# Fitting a nanobody to a bacterial SCP2 domain

A protein surface that mixes oily side chains with amides and acids poses a chemical problem: a binder has to cover the hydrophobic parts without stranding polar groups away from water or a hydrogen-bonding partner. The target here, a bacterial SCP2 domain-containing protein, offered such a surface, built mostly from helices.

Target sequence: MSNEIRYLSLDWINALTAEVAASEHMRDVAEHHSIGVTQIVSDGPEGDVTYHLVVGDGEAAFGAGPADPEHVKMEQSWKTAVDVATGELNAQEAFINGHIRLFGDQQKLLDSQPVFGALDAVFASVRDRTVYE

Starting nanobody: EVQLVESGGGLVKPGGSLRLSCAASGFTFSDYNMAWFRQAPGKEREFVSAITRDGGTKYADSVKGRFTISRDNAKNSLYLQMNSLRAEDTAVYYCAAGPASNRTLYFDYWGQGTLVTVSS

All structures and binding changes below were computed with a model, and none was measured. Residues are numbered sequentially along each chain, without an antibody numbering scheme.

In the starting model, the nanobody's CDR2 loop lay against target E93 and I96, while its CDR3 loop reached target Q92, F95 and F116. Each design was built on the best one so far, the current lead, and compared with it.

## 1. Y106L

With Y106L applied, contact with the target was expected to persist essentially unchanged. This CDR3 residue hydrogen-bonded to target Q92 through its backbone, which leucine did equally well, while its side-chain packing moved from target G117 to Q113. Binder F47 and T104 lost hydrogen bonds at little apparent cost. The starting nanobody remained the current lead.

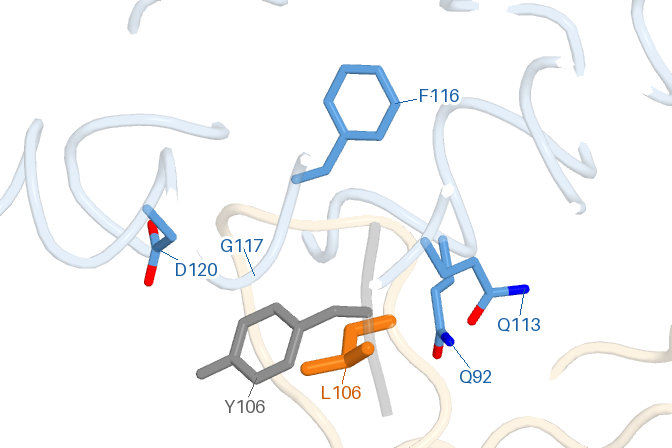
Y106L, with the old side chain in gray, the new one in orange, and target Q92, Q113, F116, G117 and D120 in blue. Throughout, dashed lines are the polar contacts of just the one model drawn; the text follows the consensus of the predictions, so the two can differ.

## 2. D54G

The D54G mutation was predicted to leave the nanobody about as able to bind the target. The CDR2 aspartate had only grazed target N97, and glycine made no lasting contact, so there was apparently little to lose. The mutation was not kept.

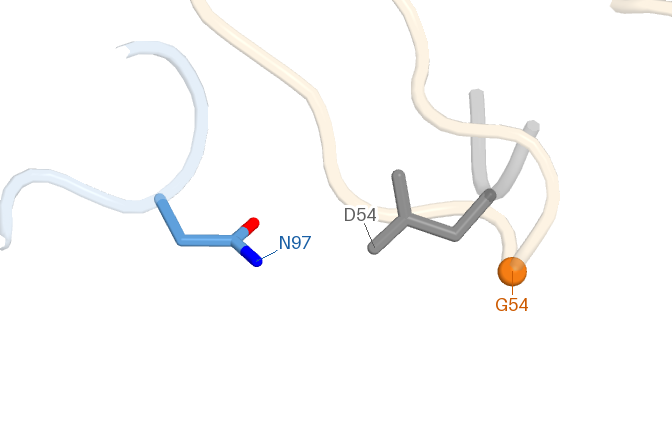
D54G beside target N97.

## 3. R103W

The R103W variant was predicted to bind more strongly. In CDR3, arginine had hydrogen-bonded to the backbone of target A85 and T86, but it also sat near the positive charge of target R127. Tryptophan instead lay against target F116, L119 and D120, and hydrogen-bonded to D120.

Trading charge repulsion for hydrophobic packing plausibly helped in this setting. The pose also shifted, bringing binder T104 against target F95 and I100, so the gain may not have been purely local. R103W became the current lead.

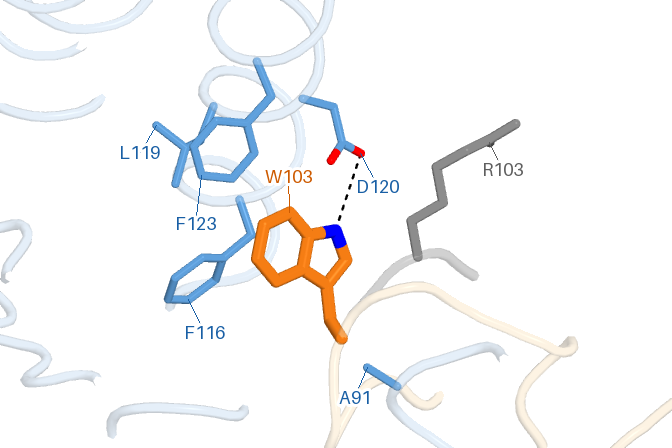
R103W near target F116, L119, D120 and F123, with the old binder laid onto the new pose.

## 4. K58R

Against the target, K58R was a probable wash. Both side chains at this CDR2 position rested on target F95 and I96, and arginine added hydrogen bonds to the backbone of target F95 and I100. Such bonds replace ones made with water, which may explain the lack of a net gain. Lysine stayed.

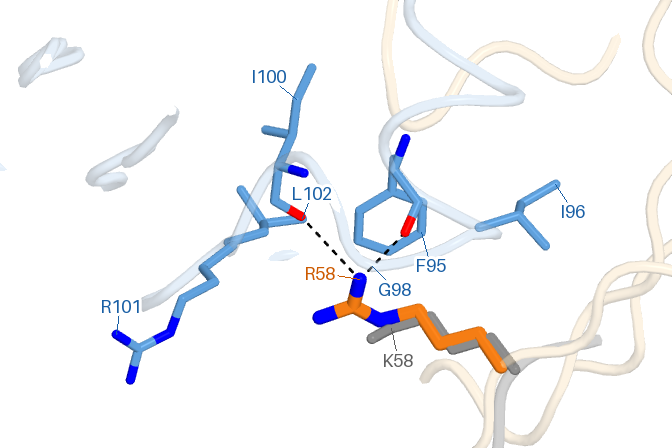
K58R with target F95, I96, I100 and their neighbors.

## 5. G56R

According to the prediction, the G56R variant bound the target far worse than the current lead. The CDR2 glycine had only brushed target I96 and N97, and the variant could not be placed reliably on the target. That left no contacts to explain the loss, and the mutation was dropped.

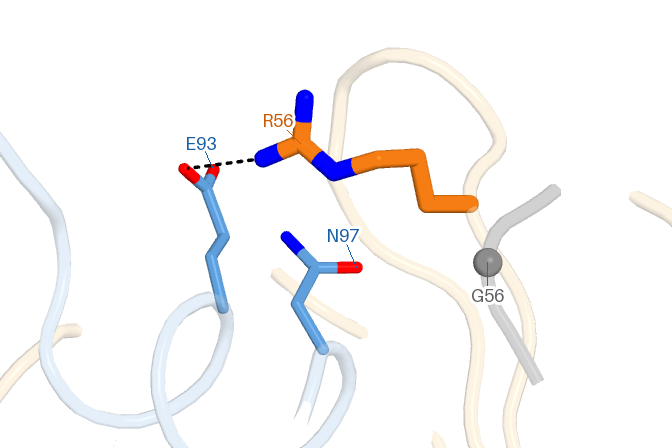
G56R with target E93 and N97.

## 6. L105Y

With L105Y applied, the hold on the target was expected to weaken. The CDR3 leucine had nestled among target F95, L102, Q106, L109 and L110. Tyrosine kept those neighbors and added a hydrogen bond to Q106, so the contacts alone did not explain the decline. One possibility is that this mostly oily pocket was a costly place to bury a hydroxyl group. The current lead was unchanged.

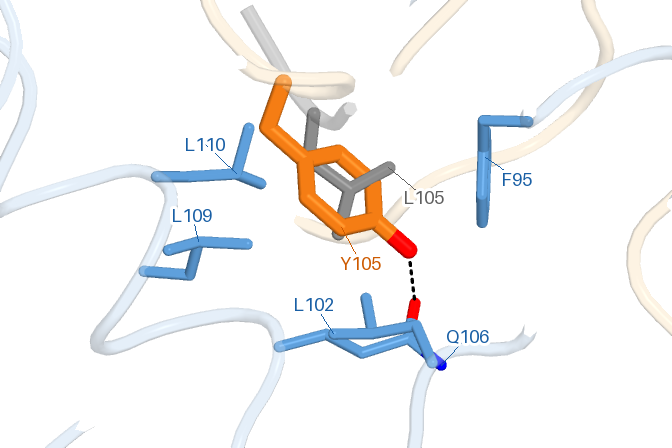
L105Y among target F95, L102, Q106, L109 and L110.

## 7. N33D/F107L

The N33D/F107L pair was predicted to leave the nanobody much less able to bind the target. Binder N33, in CDR1, had hydrogen-bonded to target Q92 and touched E93 and I96, while binder F107, in CDR3, had leaned on the same Q92. The variant gave no trustworthy pose. A new negative charge beside target E93 may have been unfavorable, but neither mutation was tested alone. Both were discarded.

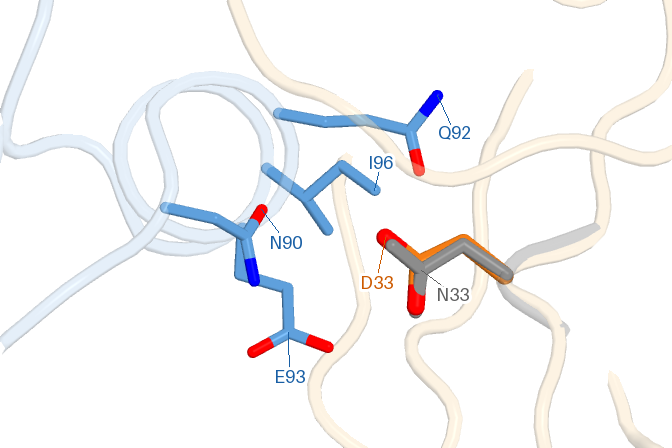
N33D near target N90, Q92, E93 and I96, with the variant laid onto the earlier design's pose.

## 8. G56A

The G56A variant was expected to bind much less strongly. Like glycine, alanine only skimmed target I96 and N97, so the contacts did not account for so large a drop. The added methyl group may have disturbed the CDR2 loop while offering no interaction in return. Alanine was not carried forward.

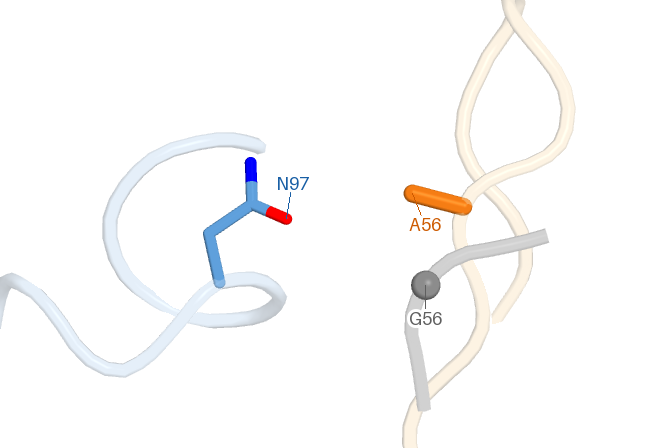
G56A beside target N97.

## 9. N33I/L105W

N33I/L105W was a probable impairment, and a large one. Isoleucine removed the amide that had hydrogen-bonded to target Q92, and tryptophan put a much bigger side chain where leucine had fitted among target F95, L102 and L109. Either could have been responsible, and the model found no dependable arrangement for the complex. Neither was kept.

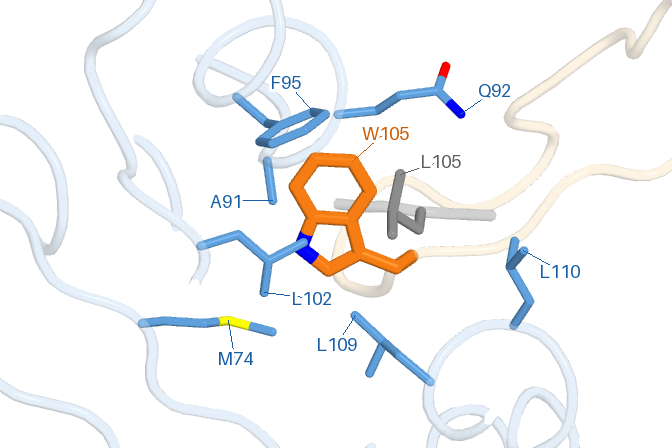
L105W near target F95, L102, L109 and L110, with the variant laid onto the earlier design's pose.

## 10. T52N/R53I

According to the prediction, the T52N/R53I variant bound far worse than the current lead. In CDR2, T52 had pressed against target E93 and I96, and R53 had formed a salt bridge with E93. Isoleucine could not supply that charge, but with two mutations and an uncertain pose, the loss could not be pinned on the salt bridge. The pair was dropped.

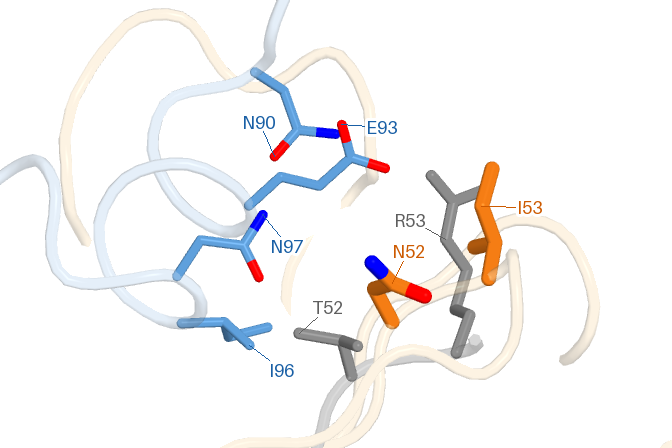
T52N/R53I with target N90, E93, I96 and N97.

## 11. T52N

With T52N applied alone, contact with the target was expected to weaken sharply. Again no reliable pose emerged, although binder R53 was present. Threonine's compact, branched side chain may have suited target E93 and I96 better than a longer, more polar amide. T52N was thus enough for a large predicted loss, leaving the effect of R53I unknown. Threonine stayed.

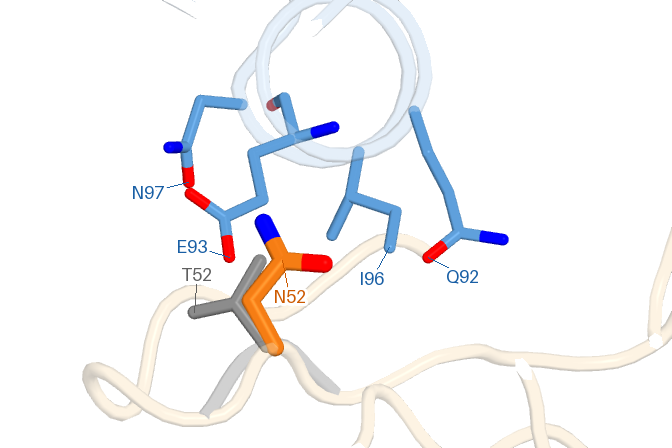
T52N near target Q92, E93, I96 and N97, with the variant laid onto the earlier design's pose.

## 12. G56S/T104P

The G56S/T104P pair was predicted to leave the nanobody better able to bind the target. Serine hydrogen-bonded to target N97, which glycine and alanine had hardly reached. In CDR3, threonine had touched target F95 and I100, whereas proline sat against M74 and F95. Binder W103 also gained target F123, and binder framework residue R45 gained a hydrogen bond to target Q107 and a salt bridge with D111.

Proline may have stiffened the loop against a hydrophobic patch, and serine's bond may have offset a cost of replacing glycine. This design could not separate their contributions. Both joined the current lead.

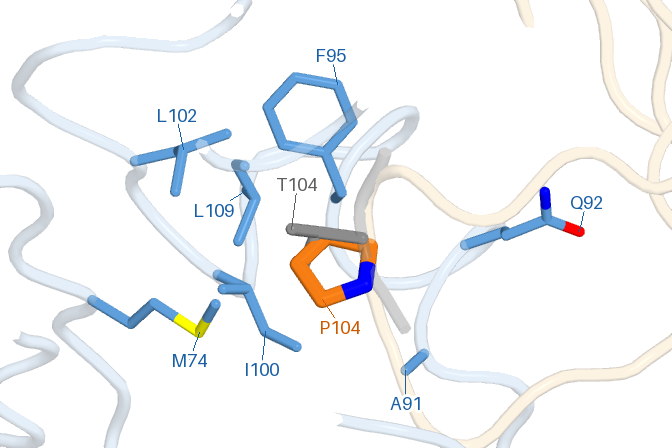
T104P with target M74, A91, F95, I100 and their neighbors.

## 13. L105F

The L105F variant was expected to bind more strongly. Phenylalanine occupied leucine's pocket among target F95, L102, Q106, L109 and L110. Binder P104 gained contact with target A91 and I100, and binder Y106 with target F116, although the new bonds from binder R45 disappeared.

A plain aromatic ring plausibly filled the pocket better than leucine while avoiding tyrosine's hydroxyl, though tyrosine had been tried in an earlier background. L105F was carried into the current lead.

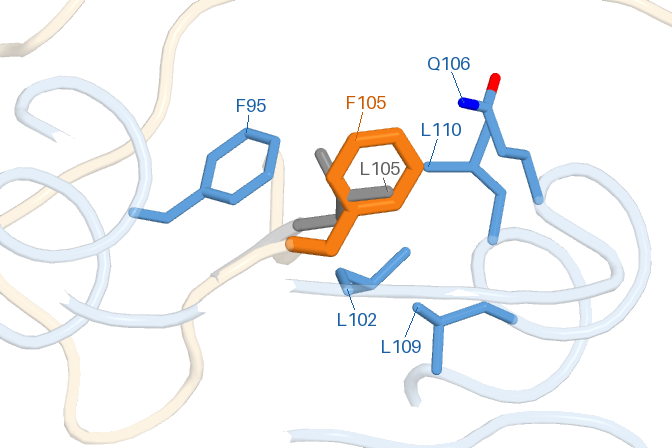
L105F among target F95, L102, Q106, L109 and L110.

## 14. P104T

The reversion P104T was a probable impairment. Threonine kept target A91, F95 and I100 but lost M74, and binder Y106 slipped off target F116. This isolated a contribution from proline in this background, perhaps through its nonpolar ring, its restricted backbone or both. Proline stayed.

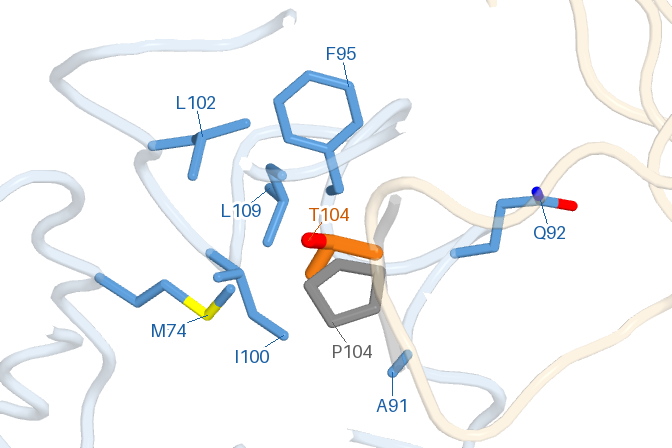
P104T with target M74, A91, F95, I100 and their neighbors.

## 15. W103R

According to the prediction, the W103R variant bound about as well as the current lead. Tryptophan had covered target F116, L119, D120 and F123. The restored arginine touched F116, formed a salt bridge with D120 and hydrogen-bonded to target Q113, rather than returning to its starting place near target R127. Tryptophan's earlier advantage therefore seemed to depend on the surrounding loop. The current lead kept W103.

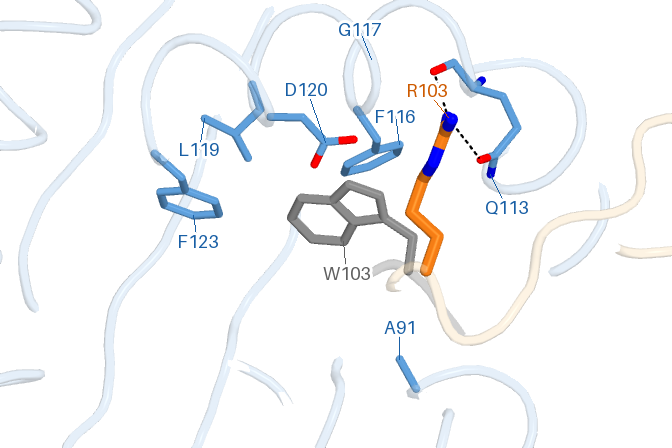
W103R with target Q113, F116, L119, D120 and F123.

## The final design and what this target wants

The best design was G56S/R103W/T104P/L105F. It was predicted to bind far better than the starting nanobody, with a confidently modelled interface.

Final sequence: EVQLVESGGGLVKPGGSLRLSCAASGFTFSDYNMAWFRQAPGKEREFVSAITRDGSTKYADSVKGRFTISRDNAKNSLYLQMNSLRAEDTAVYYCAAGPASNWPFYFDYWGQGTLVTVSS

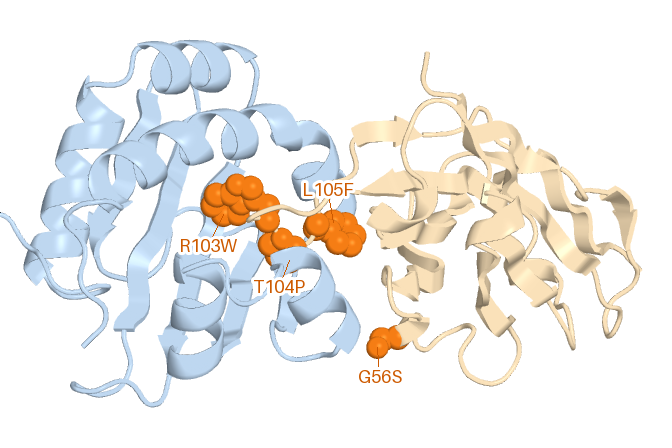
The final complex, with the target in pale blue, the binder in pale orange and the side chains that differ from the start as orange spheres.

The predictions favored a hydrophobic CDR3: phenylalanine at binder position 105 for the pocket lined by target F95, L102, L109 and L110, and proline at 104 against target M74 and F95. Binder position 103 suited a side chain that could engage both target F116 and D120, which tryptophan did and, in the final loop, arginine did too.

Around that core, the favored design kept binder N33 bonded to target Q92, binder T52 against target I96, and binder R53 paired with target E93, although only T52 was tested alone. Binder position 56 accepted glycine or, alongside P104, a serine that reached target N97.

The predictions argued against alanine or arginine at binder position 56, asparagine at 52, tyrosine at 105, and both double mutants that replaced N33. The mutations tried at 54, 58 and 106 made little difference, and an extra hydrogen bond alone was no guarantee of stronger predicted binding.